Exploring a minibinder's interface with a PTS EIIA domain

The target is a PTS EIIA type-1 domain-containing protein from the Terrabacteria group: MFHMFKKKTEDSTRVILATQSGEAFPLSAINDPAFAALGDGVCVLPTDGKVYAPVDGKVAAVAETGHALGIVSDDGAEFLIHIGVDTVELQGQGFKLHVTAGQTVKAGALLCEADLDLIRKSGFQPHTAVLLTNADEFEVEEIFAGEVRAGKDKLFSFRKK

The starting design is a minibinder of 81 residues: QWIPYENATKSEIRLFVKMYAVDPGKGFRQFLEKQSKEELELLLELLEDFLEEIEEDTEEDKLIKEMAKSLIEEIEEILEQ

Backbone model:
């Protein structure tokens, strides 16, 4: 009886870097079904408002309010970074963009700055969702929960299906 | 600009639609209302072309189509005001 060998997937395993310094949790910690419906990933409770690119890739979409960005990695994984919860309601207050749509970025490039004090004082939670959103083509393998340093520590790994 | 309107890839459009889907409330509507008529018309054309080209092979495809249709309806409402 012959068993089919699974294709070697460890060569396709990629790691994303932490987008903000803070503490990383499973995505379920946000407790918001809208995020869970769109992808898999983590949330970060940030200690610093600077937001960095998690992978080499292209800025595919940018909210001009500065609270959300989409990045496509060089291998076609689609990531959504959403800074805070309901922070679209701030209408750009407290956000400073450093990139535009179409721009190529390296992992660790500064994308945006968020005023965490303003977010909290306005009544919003500062948790940042970091989602892998094209689950038909890629899957999250491992989440590296706990304390993370932006641009230095692993946030989660993923692979092409 | 929000996405590269003239040559947006399917990935770029999907990500934009998903940005809308996590923020469908008043804040995103107000953001859309600040865009020019010309920009909204370009976005509408991109979304309509996107809907014609995507397949419905998976639950993710079905969800994305539903989100894109909802966004189209909102843009059309703004353009009619």
């Amino acid at each position: 009886m012959f068993h089919m060998f699974k294709k070697k997937t460890e060569d396709s395993t990629r790691v994303i870097l932490a987008t903000q310094s803070g503490e990383a949790f499973p995505l379920s910690a946000i407790n918001d079904p809208a995020f869970a419906a769109l992808g898999d990933g983590v949330c970060v409770l940030p200690t610093d408002g600077k937001v960095y690119a998690p992978v080499d890739g292209k800025v595919a979409a940018v909210a001009e309010t500065g609270h959300a960005l989409g990045i496509v990695s060089d291998d076609g994984a689609e990531f959504l970074i959403h800074i805070g919860v309901d922070t679209v309601e701030l209408q750009g207050q407290g956000f400073k963009l450093h990139v535009t749509a179409g721009q190529t970025v390296k992992a660790g490039a500064l994308l945006c700055e968020a005023d965490l004090d303003l977010i909290r004082k306005s009544g919003f939670q500062p948790h940042t969702a970091v989602l892998l959103t094209n689950a038909d083509e890629f899957e999250v393998e491992e989440i590296f929960a706990g304390e993370v340093r932006a641009g230095k520590d692993k946030l989660f790994s993923f692979r092409k299906k | 600009q929000w996405i590269p309107y003239e040559n947006a890839t399917k990935s770029e459009i999907r990500l934009f639609v998903k940005m809308y889907a996590v923020d469908p409330g008043k804040g995103f509507r107000q953001f859309l209302e600040k865009q020019s008529k010309e920009e909204l018309e370009l976005l509408l054309e991109l979304l309509e072309d996107f809907l014609e080209e995507i397949e419905e092979d998976t639950e993710e495809d079905k969800l994305i189509k539903e989100m894109a249709k909802s966004l189209i309806e909102e843009i059309e409402e703004i353009l009619e005001q």

The binder's first helix lies across target strands that carry A60, A61, V62, E78 and L80, and reaches toward F35 and L38. Its N-terminus and second helix sit near the target's E64 loop, and its fourth helix approaches D136. All structures here are computed, and every outcome reflects a prediction about the interface rather than a measured affinity. Each trial mutates the current lead, initially the starting design.

What does E12A do in the first helix? The binder's E12 forms a salt bridge with the target's K58 and rests against A60. The mutation is predicted to strengthen binding, and it becomes the current lead. Alanine keeps the A60 contact without the bridge, while the binder's L15 gains contact with the target's L80 and its V22 loses it. A short side chain may let the helix settle more comfortably here.

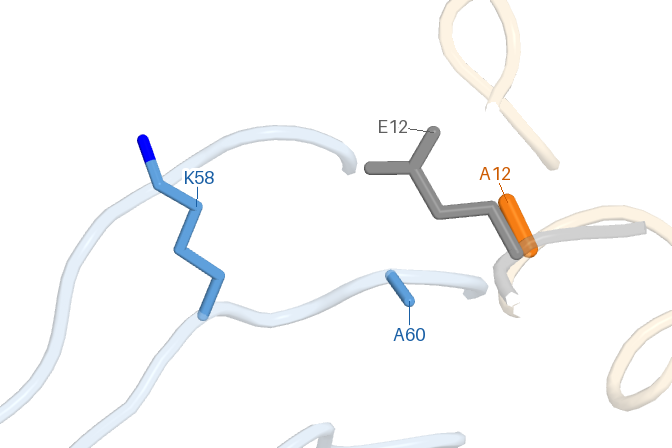
E12A beside the target's K58 and A60, with the old side chain in gray, the new one in orange and target residues in blue. Here and below, any dashes link polar atoms that lie close in one sampled model; the text follows the consensus of the predictions, so the two can differ.

How does the second helix respond to F31E? The binder's F31 leans on the target's E64. Predicted binding strengthens, so the current lead now carries both E12A and F31E. The glutamate touches the target's T65 instead. Elsewhere, the binder's P4 meets the target's A101 and G102, and its M19 meets A63, though its W2 loses some contact with V62. This polar edge may suit a polar side chain better than an aromatic ring, but the contacts leave the cause uncertain.

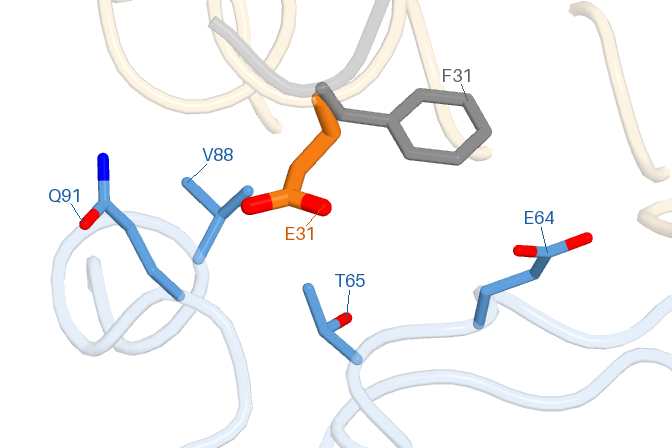
F31E with the target's E64, T65, V88 and Q91.

What happens when V22I adds a carbon? The binder's V22, in the first helix, sits against the target's A34, F35 and L38. Predicted binding stays about the same, and valine remains. Isoleucine gives up A34 but reaches L80 and H82, suggesting that this largely hydrophobic patch accommodates either branched side chain.

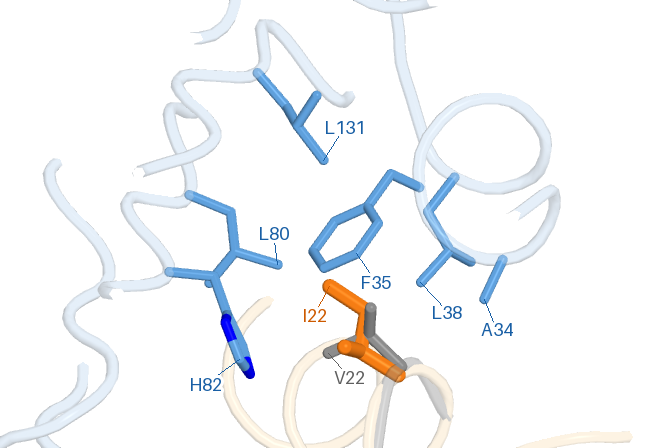
V22I among the target's A34, F35, L38, L80, H82 and L131.

What about S11A, earlier in that helix? The binder's S11 hydrogen-bonds to the target's E78. The prediction hardly moves, leaving the current lead in place. Alanine still touches E78 but cannot make the bond, which probably contributes little when water can offer the glutamate a substitute.

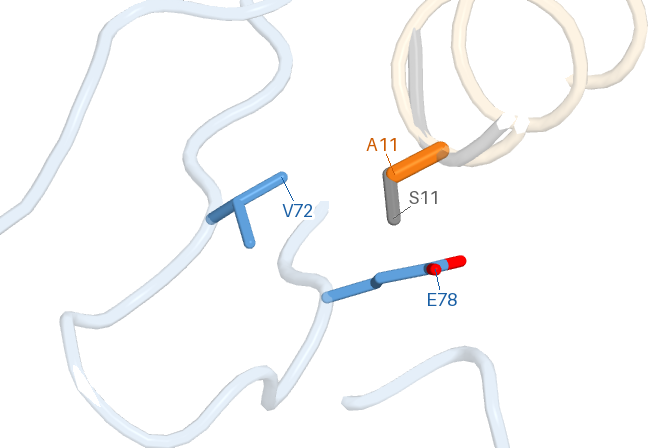
S11A near the target's V72 and E78.

How does leucine fare at position 12, with A12L? The binder's alanine rests on the target's A60. This mutation is predicted to weaken binding greatly, and alanine stays. Leucine still touches A60, but the binder's P4 loses the target's A101 and G102, and its S11 loses some contact with E78. The binder's E31 also comes near the like-charged target E64, while its L63 picks up L38. Since alanine outperforms both glutamate and leucine, space is the likely constraint: a larger side chain may shift the whole binder.

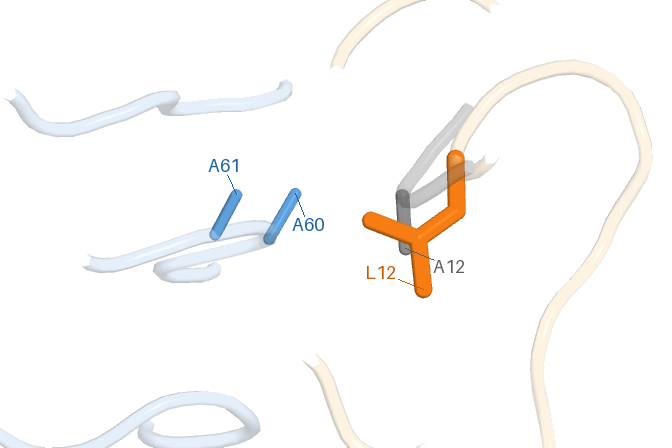
A12L next to the target's A60 and A61.

What comes of introducing a positive charge with Q35K? The binder's Q35, in the loop after the second helix, only grazes the target's E64. No clear change in binding is predicted, and the mutation is set aside. Lysine does form a salt bridge with E64, while the binder's P4 slips off the target's G102. The cost of shedding water and fixing a flexible side chain may cancel what the bridge offers.

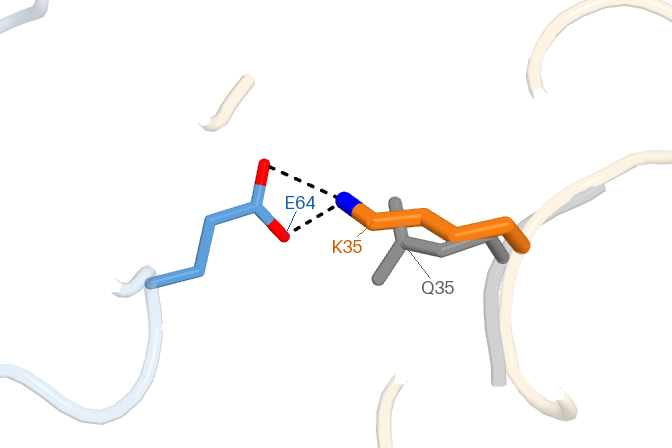
Q35K and the target's E64.

And if the same position turns hydrophobic, with Q35V? Again the mutation replaces a glutamine that just brushes the target's E64. Binding is expected to be much as before, so the current lead holds. Valine makes no lasting contact with the target, which suggests the original touch matters little.

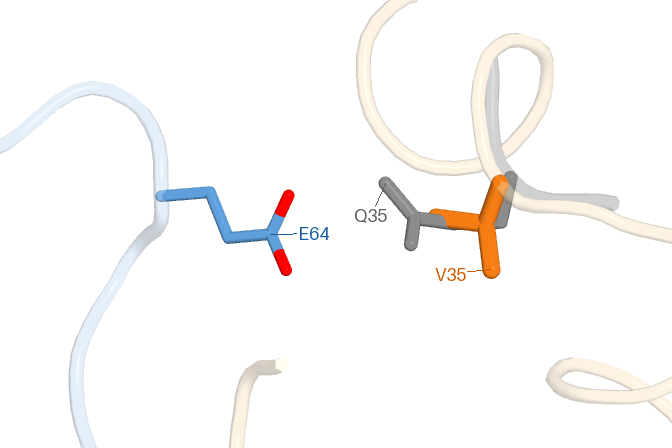
Q35V alongside the target's E64.

What is the effect of F16L in the first helix? The binder's F16 has only glancing contact with the target's A61. The two designs come out about level in predicted binding, and phenylalanine is kept. Leucine is just as marginal a partner for A61, and the binder's M19 loses the target's A63. The aromatic ring appears to supply little to the interface.

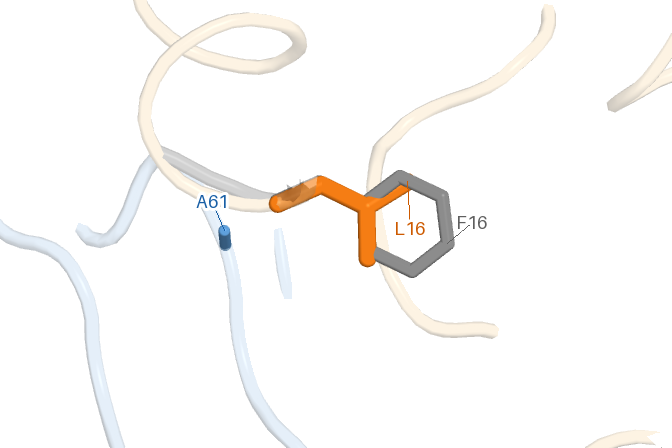
F16L close to the target's A61.

How does the N-terminus take Q1A? The binder's Q1 hydrogen-bonds to the target's E64 through its backbone. Predicted binding is essentially unchanged, and the current lead stands. Alanine makes the same bond, as one would expect of an interaction that uses main-chain atoms.

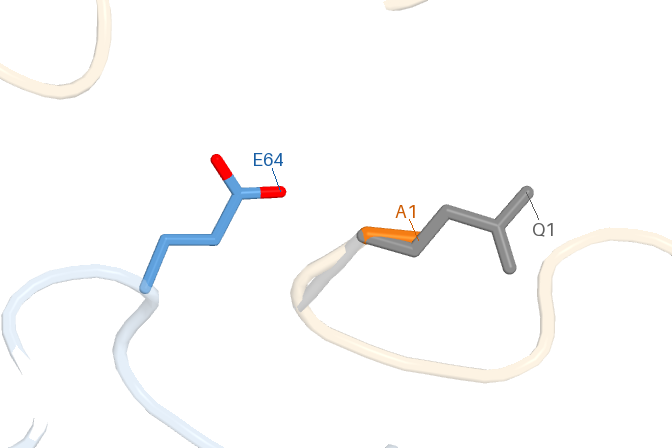
Q1A with the target's E64.

What does arginine do in the loop, with Q35R? The binder's glutamine lies at the very edge of contact with the target's E64. The result is another tie in predicted binding, so glutamine stays. Arginine, like lysine, forms a salt bridge with E64. With two bridging residues and a noncontacting valine all faring alike, this position seems to have little influence.

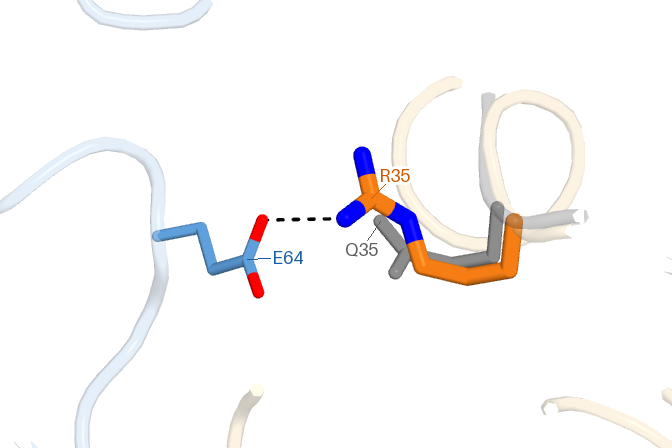
Q35R beside the target's E64.

What follows when R14Q removes a charge from the first helix? The binder's R14 forms a salt bridge with the target's E78. The mutation is predicted to leave binding about where it was, and is not carried forward. Glutamine hydrogen-bonds to E78 instead, so a neutral polar partner may be enough.

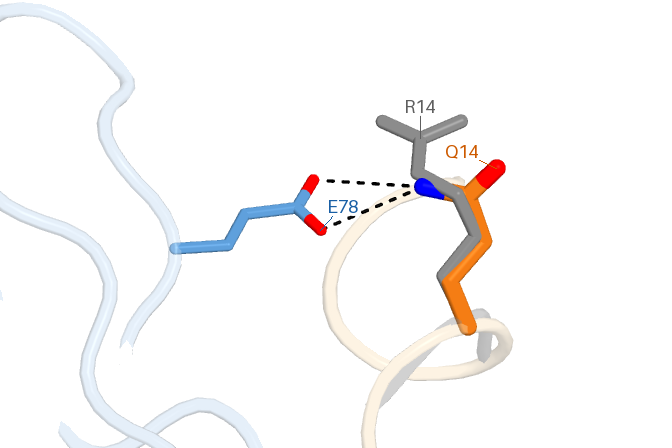
R14Q and the target's E78.

How does the charge reversal E39R play out? The binder's E39, in the third helix, lies near the target's E64, another negative charge. Predicted binding neither strengthens nor weakens appreciably, and the current lead is retained. Arginine removes the like-charge pairing but finds no stable target partner, and the binder's P4 loses the target's G102. Any repulsion was probably mild.

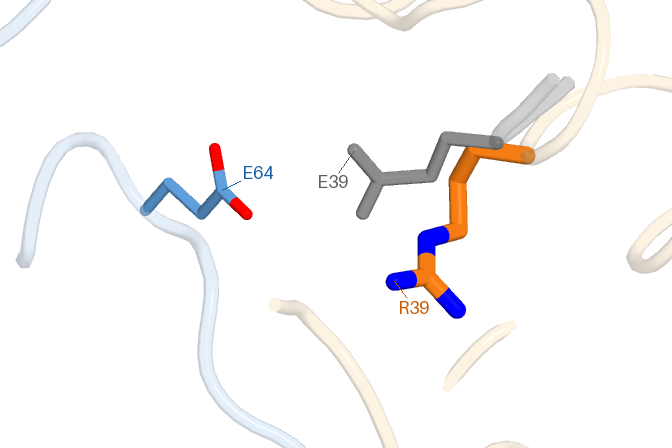
E39R with the target's E64.

What does Q30T change in the second helix? The binder's Q30 makes only faint contact with the target's Q91. Computed binding remains similar, and the mutation is left behind. Threonine also just skims Q91, so neither side chain seems engaged enough to matter.

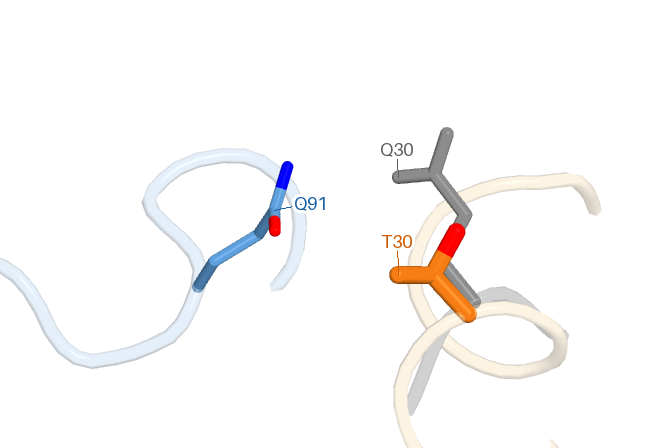
Q30T near the target's Q91.

What about a long, nonpolar first residue, with Q1M? The binder's Q1 meets the target's E64 through a backbone hydrogen bond. The prediction shows no real difference, and glutamine remains. Methionine preserves the bond and adds no contact, while the binder's M19 loses the target's A63. The new side chain apparently finds nothing to grip.

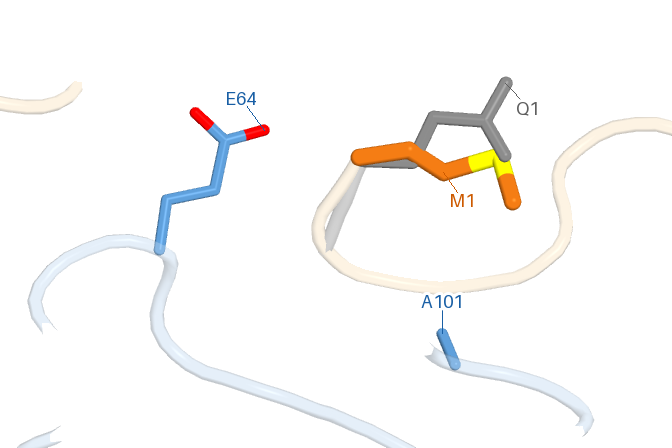
Q1M with the target's E64 and A101.

What happens with D23L, in the loop after the first helix? The binder's D23 hydrogen-bonds to the target's H67 and H82 and lies against V88. The mutation is predicted to weaken binding, so aspartate stays. Leucine touches all three residues but makes neither hydrogen bond, and the binder's P4 loses the target's G102. The histidines likely need a polar partner, and covering them with hydrocarbon is a poor substitute.

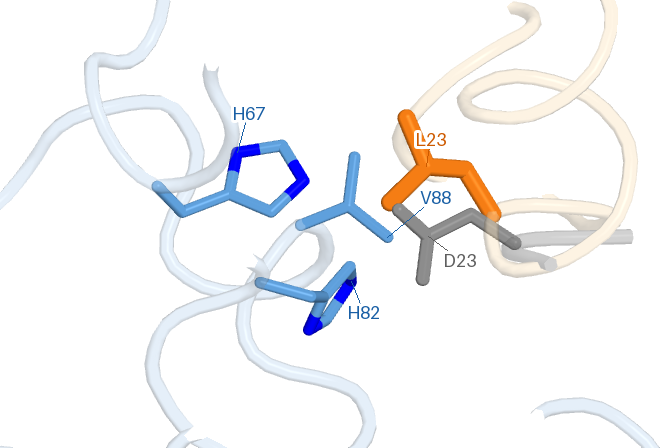
D23L among the target's H67, H82 and V88.

How does a small polar residue do at the N-terminus, with Q1S? The binder's glutamine is again the one whose backbone bonds to the target's E64. Predicted binding holds roughly steady, as does the current lead. Serine keeps the bond, although the binder's P4 loses the target's G102 and its M19 loses A63. All four residues examined here make this backbone bond, which probably explains their similar results.

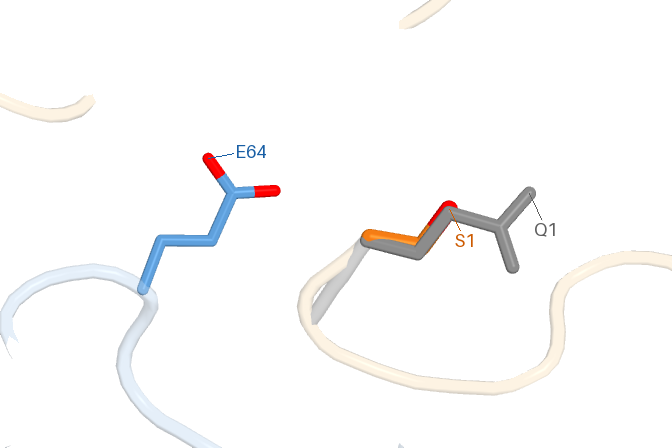
Q1S next to the target's E64.

The best design overall carries E12A and F31E, and it is predicted to bind far more strongly than the start, with a confidently modelled interface: QWIPYENATKSAIRLFVKMYAVDPGKGFRQELEKQSKEELELLLELLEDFLEEIEEDTEEDKLIKEMAKSLIEEIEEILEQ

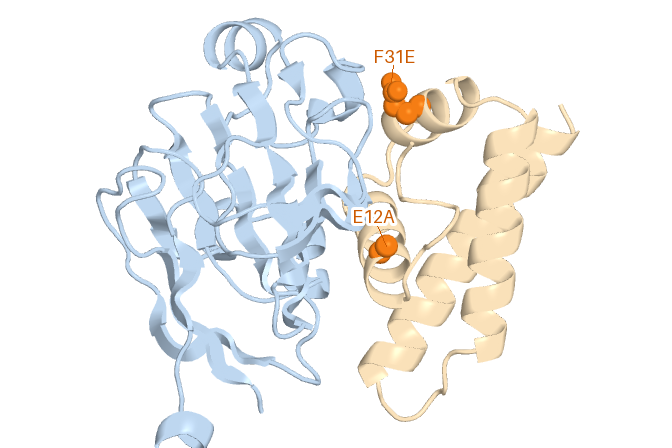
The whole final complex, with the target in pale blue, the binder in pale orange and the side chains that differ from the start as orange spheres.

For this target, the predictions favor a first helix that lies close to the strands, with a small residue at binder position 12 facing the target's A60. Alanine does best of the three examined. They also favor aspartate at binder position 23, hydrogen-bonded to the target's H67 and H82, and glutamate over phenylalanine at position 31, beside the target's T65.

The modelled hydrophobic center comes from the binder's L15 and M19, which cover the target's strands around L80, and from valine or isoleucine at position 22 against the target's F35 and L38. The binder's W2 pairs its backbone with the target's V62, its K18 bonds to the backbone of T133, and its T58 and E60 engage the D136 loop. Of these positions only 22 was varied, so the importance of the others is inferred from structure alone.

Binder positions 1, 11, 14, 16, 30, 35 and 39 tolerate the mutations tried, and extra salt bridges to the target's E64 bring no clear predicted gain. What the predictions argue against is bulk at binder position 12 and a hydrophobic replacement for the aspartate that meets the target's two histidines.